# A nanobody against the helical face of ParE

The target was ParE, a plasmid stabilization system protein from Globicatella sulfidifaciens. The site was a largely helical surface where isoleucines and tyrosines lay among polar and charged side chains. All structures and outcomes here were computed by a model, and none was tested experimentally.

Target sequence: MPVQSLILFTRRLEKCKIQISSRAEQDIYEIYSFIISKNNASVIGKRLIEKIQSAIISLEFFPYRHKRLNSAFQFGVEIRIMPVHKYLIFYYIDKTKRIVYIIRVLYHKRDYLDELQIEKR

Starting nanobody: QVQLQESGGGLVQSGGSLRLSCAASRNARPIFKWGWYRQAPGNQRELVASIGVTEGPKYVDSVKGRFTISRDIAENTVYLQMNSLNPEDTAVYYCKGNPSLFNPNAVYWGKGTQVTVSS

Both chains are numbered sequentially, with no antibody numbering scheme. The nanobody's CDR1 lay against target S22, E25, I28 and Y29, and CDR2 against target Y32, I49 and E50. CDR3 reached target I20, E25, I49, Q53, I56 and I57, while framework residues R71 and I73 met the target's tyrosines.

Mutated positions always belong to the nanobody. Each design was compared with the parent sequence, meaning the best one up to that point.

## CDR3 and its neighbouring loops

The first design combined V to I at position 53 with L to Y at position 101. V53, in CDR2, had rested on target Y32. L101, in CDR3, had touched target I49 and hydrogen-bonded through its backbone to target E25 and Q53. The design ranked far lower, with no reliable placement on the target. A tyrosine may have been too bulky for the leucine's space, though this pair alone could not separate the mutations.

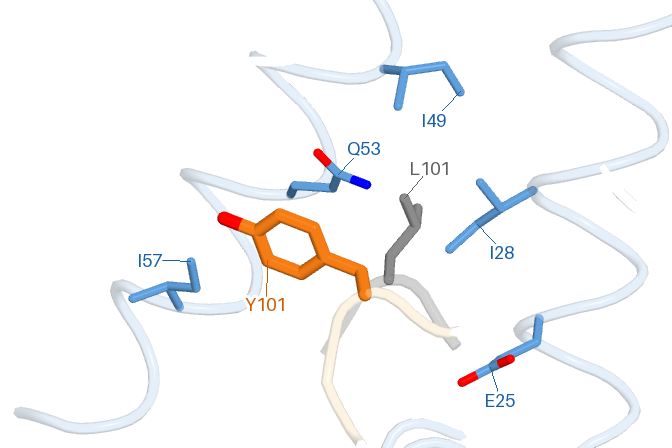
L to Y at position 101 near target E25, I49 and Q53, with the old side chain gray, the new one orange and target residues blue. Throughout, dashed lines are the polar contacts of just the one model drawn; a bond that most other predictions lack is treated as absent in the text.

Next came S to N at position 100 and L to N at position 101, replacing a serine that had hydrogen-bonded to target E25 and the leucine against target I49. This was greatly inferior by the score, and the binding mode became uncertain. Asparagine can donate hydrogen bonds, but it probably could not copy both the serine's short reach and the leucine's nonpolar surface.

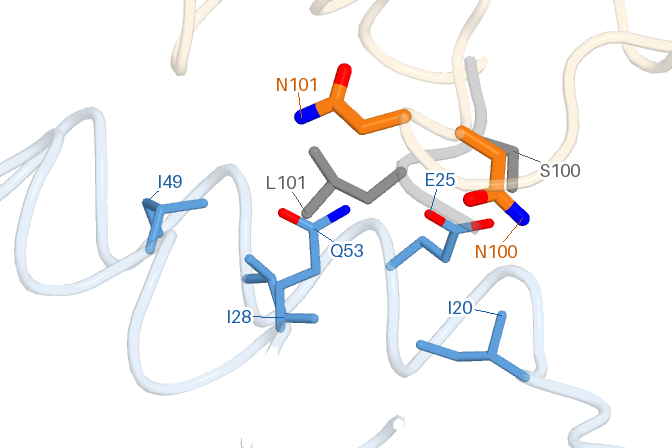
Asparagines at positions 100 and 101, overlaid on the parent's pose near target E25, I49 and Q53.

Another CDR3 design made P to I at position 99 and S to K at position 100. P99 had only grazed target E25, the hydrogen-bond partner of S100. The mutations were predicted to destabilize the complex severely, and no convincing pose emerged. Lysine might seem a natural match for glutamate, but its length, or the loss of proline's rigidity, may have distorted the loop.

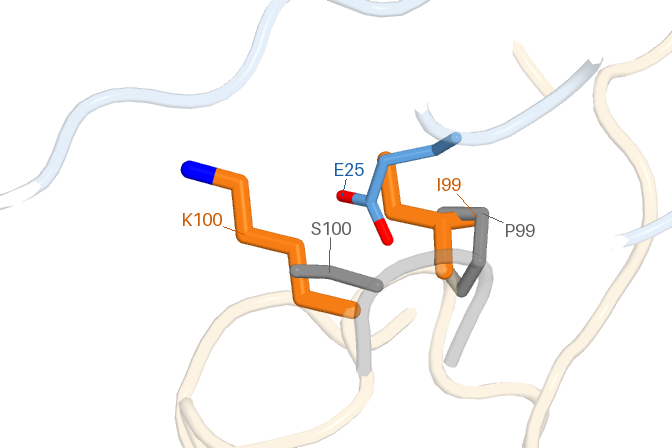
P to I at position 99 and S to K at position 100, overlaid on the parent's pose beside target E25.

F to Y at position 32 was then paired with S to N at position 100. F32, in CDR1, had lain against target E25, I28 and Y29, and S100 had bonded to that same glutamate. The modelled interface deteriorated sharply, leaving no trustworthy arrangement. The added hydroxyl might have been hard to bury, but N100 had already appeared in a low-ranking design and was equally suspect.

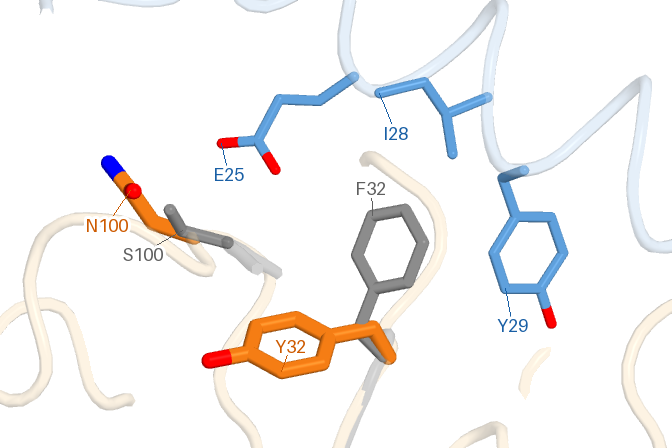
F to Y at position 32 and S to N at position 100, overlaid on the parent's pose near target E25, I28 and Y29.

## CDR1, CDR2 and CDR3 along the helices

K to Y at position 33 came with T to V at position 54. K33, in CDR1, had made no persistent target contact, whereas T54, in CDR2, had sat against target I49 and E50. The pair was predicted to be very harmful, and the model could not place the nanobody with confidence. Valine keeps threonine's shape but lacks a hydroxyl that may suit the nearby glutamate. Alternatively, the new tyrosine may have disturbed the nanobody's own loops.

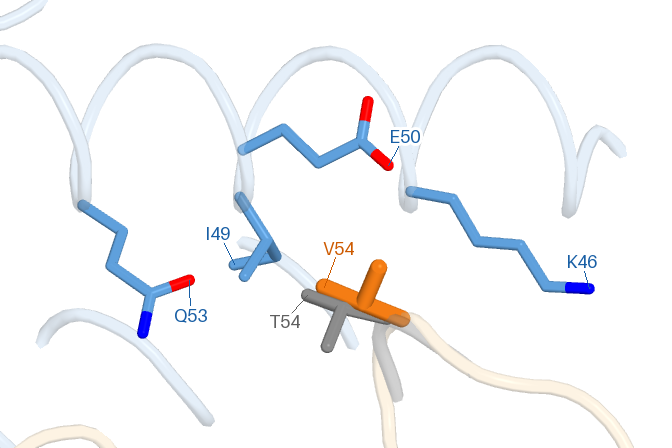
T to V at position 54 among target K46, I49, E50 and Q53.

In CDR3, S to F at position 100 and L to T at position 101 replaced the side chains that met target E25 and I49, respectively. The design fell far below the parent sequence and had no dependable pose. Phenylalanine could not supply the serine's hydrogen bond, and threonine offered less nonpolar surface than leucine, so either might have mattered.

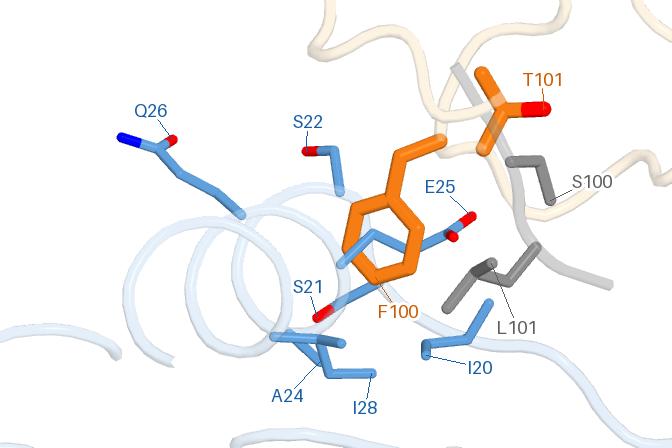
S to F at position 100 and L to T at position 101, overlaid on the parent's pose near target I20, E25 and I28.

The following design carried P to M at position 30, in CDR1, and V to K at position 53. The proline had leaned on target Y29 and the valine on target Y32. By the score it was much inferior, with its docking unresolved. Lysine would have brought a positive charge to a nonpolar contact near target K46, a plausible cost, although methionine's part was unknown.

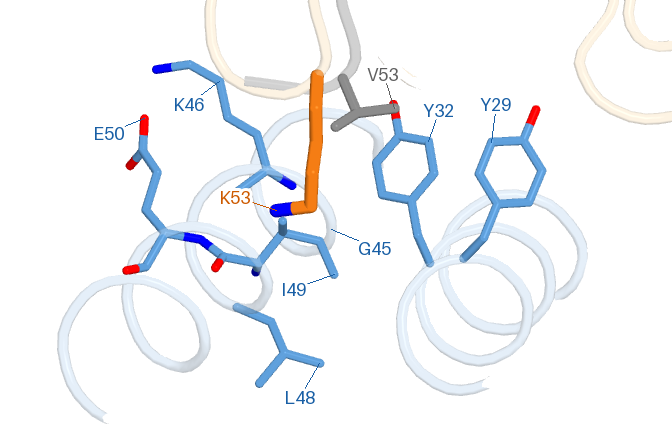
V to K at position 53, overlaid on the parent's pose near target Y32, K46 and I49.

F to L at position 32 and L to K at position 101 altered the ring against target E25, I28 and Y29 and the leucine against target I49. A large destabilization was predicted, and no clear binding mode remained. Leucine may have underfilled the ring's space, while lysine would have put a charge beside the target's isoleucines.

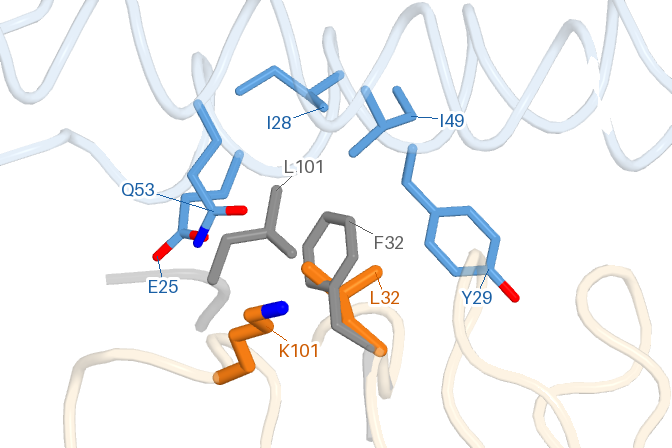
F to L at position 32 and L to K at position 101, overlaid on the parent's pose near target E25, I28, Y29 and I49.

Within CDR2, V to I at position 53 was joined by G to D at position 56. V53 had touched target Y32, and G56 had had no regular partner on the target. This design ranked higher and became the parent sequence. I53 kept Y32 and also reached target I49, while D56 formed a salt bridge with target K46. Elsewhere, nanobody I73 gained contact with target S33, and nanobody L101 lost its contact with I49.

Extra packing and charge pairing were both plausible contributors. Since I53 was accommodated here, Y101 became the likelier culprit in the first design.

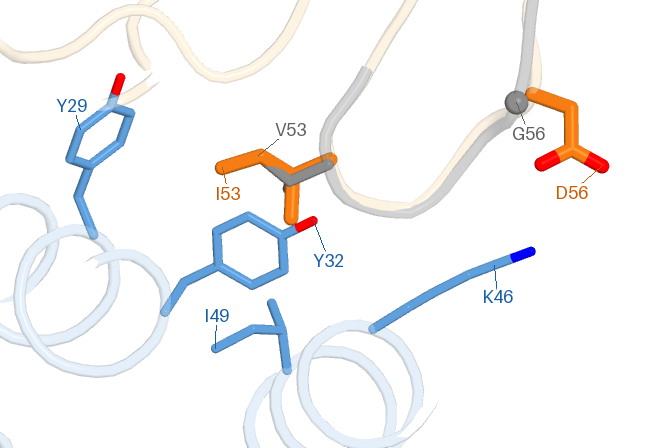
V to I at position 53 and G to D at position 56, with target Y29, Y32, K46 and I49.

## The loops around target E25 and I49

On this background came two CDR1 mutations, R to H at position 29 and F to D at position 32. R29 had touched target S22 and formed a salt bridge with target E25, and F32 had covered target E25, I28 and Y29. The modelled interface deteriorated badly, to the point that its geometry was uncertain. Removing a positive charge and adding a negative one near E25 probably hurt, as might losing the ring.

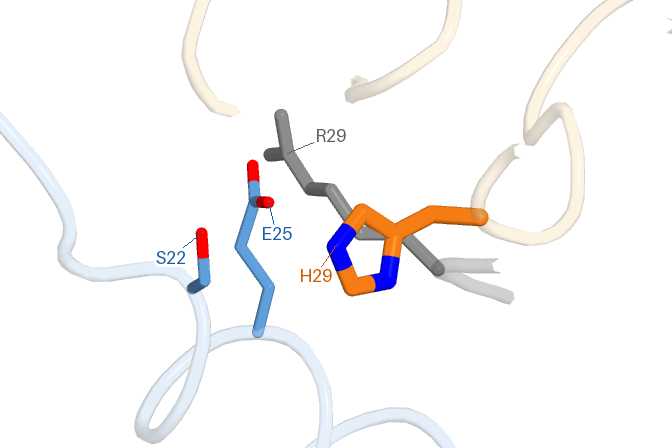
R to H at position 29 beside target S22 and E25.

I to M at position 53 accompanied F to R at position 102. I53 had contacted target Y32 and I49, and F102, in CDR3, had nestled among target I20, Q53, I56 and I57. The result ranked much lower and gave no credible complex. Arginine seemed a poor match for that cluster of isoleucines, though the flexible methionine could also have contributed.

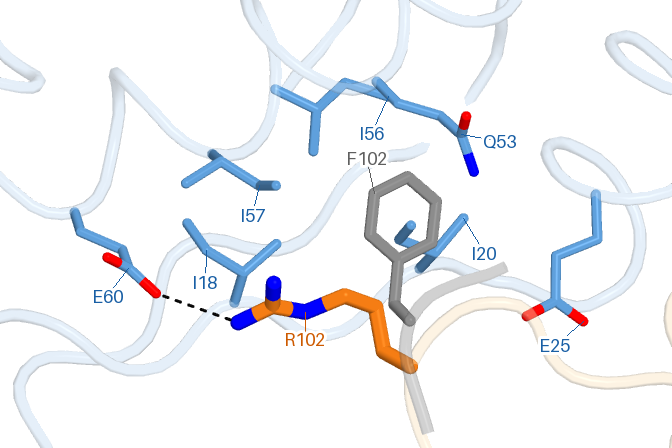
F to R at position 102 among target I20, Q53, I56 and I57.

Histidine then entered twice, as P to H at position 30 and L to H at position 101. In this parent sequence, P30 had touched target Q26 and Y29, and the L101 backbone had bonded to target E25 and Q53. The prediction was strongly unfavorable, with no settled pose. Backbone bonds need no particular side chain, so the polar rings may instead have fitted poorly and shifted the loops.

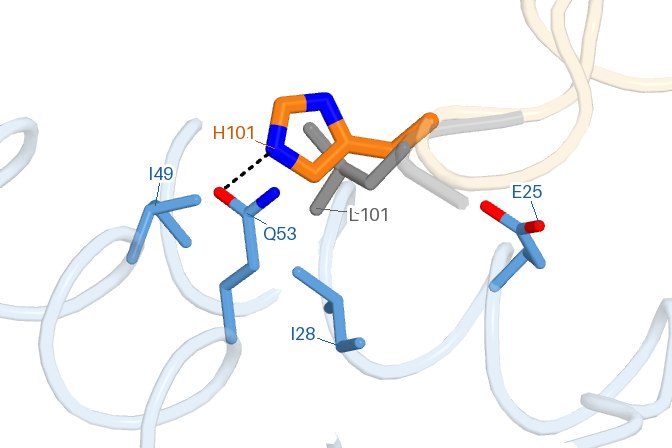
L to H at position 101 near target E25, I28, I49 and Q53.

T to W at position 54 and S to Y at position 100 replaced small residues that had met target I49 and E50, and target E25, respectively. They were predicted to destabilize the complex greatly, and the nanobody's position became unclear. Crowding by either large ring was a reasonable explanation.

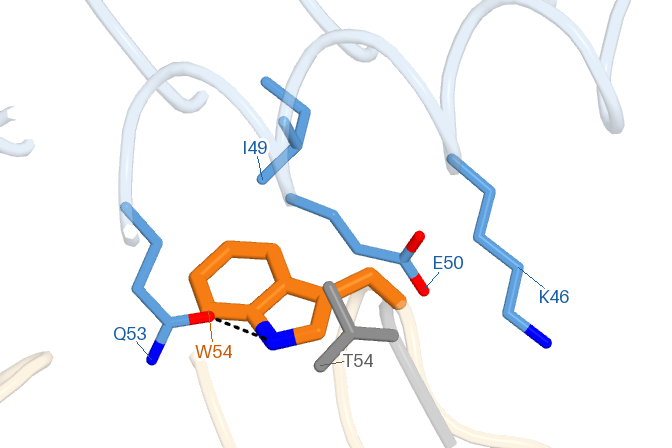
T to W at position 54 beside target K46, I49, E50 and Q53.

F to A at position 32 was also tried with T to W at position 54, changing the residues against target E25, I28 and Y29 and against target I49 and E50. The design proved far inferior by the score and lacked a well-defined pose. Alanine may have left a gap at one helix while tryptophan crowded the other.

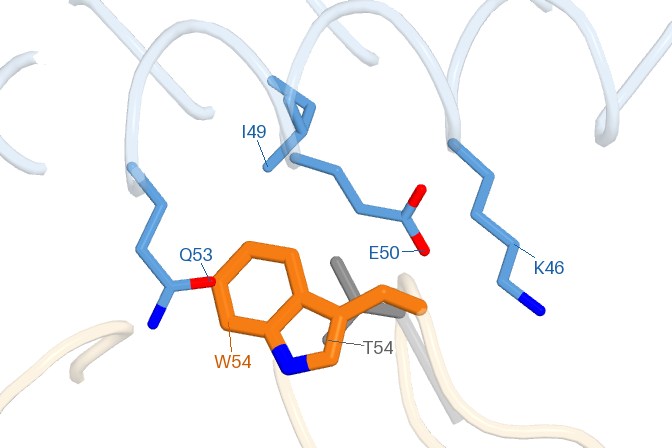
T to W at position 54, from the design with alanine at position 32, near target K46, I49 and E50.

## The loops around target Q26 and I28

P to G at position 30 was combined with I to V at position 53, restoring the original valine. P30 had rested on target Q26 and Y29, and I53 on target Y32 and I49. The modelled interface improved, and this became the parent sequence. G30 made a backbone hydrogen bond to Q26, and V53 touched only Y32. Nanobody L101 regained I49, while nanobody D56 stayed in the sequence but lost its salt bridge to target K46.

Glycine's flexibility may have let the backbone approach Q26, although the simultaneous reversion prevented assigning the gain to it alone.

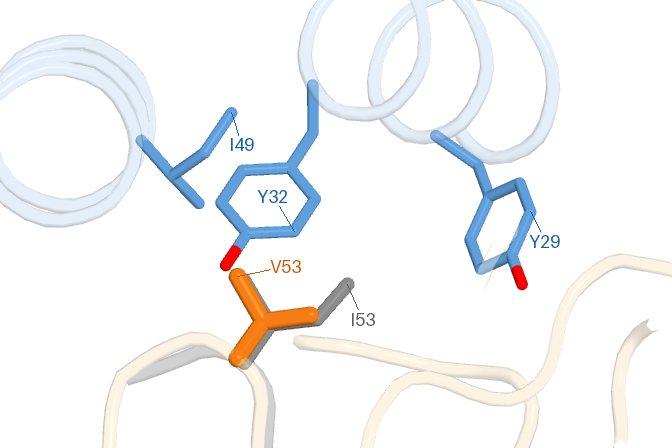
I to V at position 53 with target Y29, Y32 and I49.

G to T at position 30 and F to G at position 32 followed. G30 had supplied the backbone bond to target Q26, and F32 the packing on target E25, I28 and Y29. This ranked far below the parent sequence. Neither new residue held a consistent target contact, suggesting that this stretch of CDR1 had lost its hold on the helix.

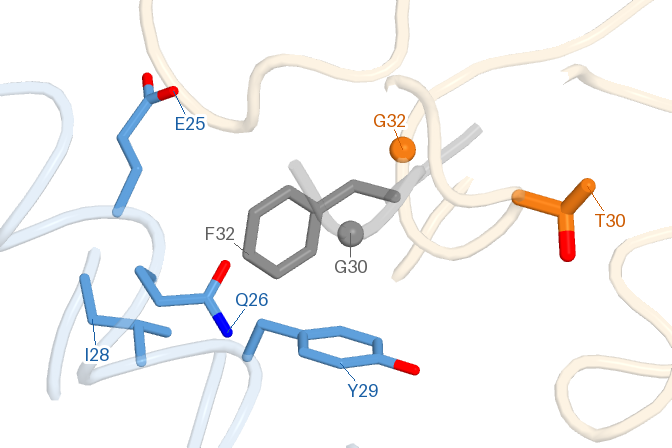
G to T at position 30 and F to G at position 32, near target E25, Q26, I28 and Y29.

In CDR3, L to N at position 101 went with F to K at position 102. L101 had touched target I28 and I49 alongside its backbone bonds, and F102 had contacted target I20, Q53, I56 and I57. The mutations were predicted to be highly harmful, and no pose could be trusted. Polar and charged side chains probably left those isoleucines without suitable partners.

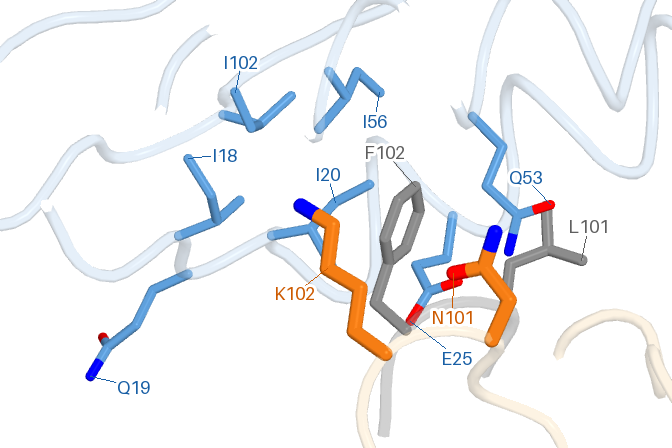
L to N at position 101 and F to K at position 102, overlaid on the parent's pose near target I20, E25, Q53 and I56.

## The whole interface

The best design was the one made by P to G at position 30 and I to V at position 53. It differed from the start only by G30 and D56, yet ranked far higher and had a confidently predicted interface.

Final nanobody: QVQLQESGGGLVQSGGSLRLSCAASRNARGIFKWGWYRQAPGNQRELVASIGVTEDPKYVDSVKGRFTISRDIAENTVYLQMNSLNPEDTAVYYCKGNPSLFNPNAVYWGKGTQVTVSS

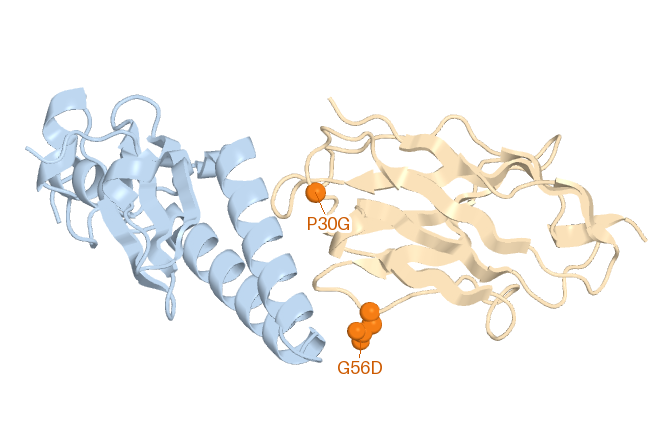
The final complex, with the target pale blue, the nanobody pale orange and side chains that differ from the start as orange spheres.

Because mutations always came in pairs, preferences at single positions remained inferences. The predictions favored nonpolar side chains on the target's hydrophobic patches: nanobody F32 on target I28 and Y29, L101 on target I28 and I49, and F102 among target I20, I56 and I57. Target Y32 was served by valine or isoleucine at nanobody position 53, with framework I73 packing against it and R71 hydrogen-bonding to it.

They also favored polar partners for target E25, namely the nanobody's positive R29, small S100 and L101 backbone. Compact T54 suited target I49 and E50, and flexible G30 offered its backbone to target Q26. Nanobody D56 was present in both improved designs, though its salt bridge did not persist. The predictions argued against enlarging positions 54 or 100, replacing the phenylalanine at 32, and putting polar or charged side chains at 101 or 102.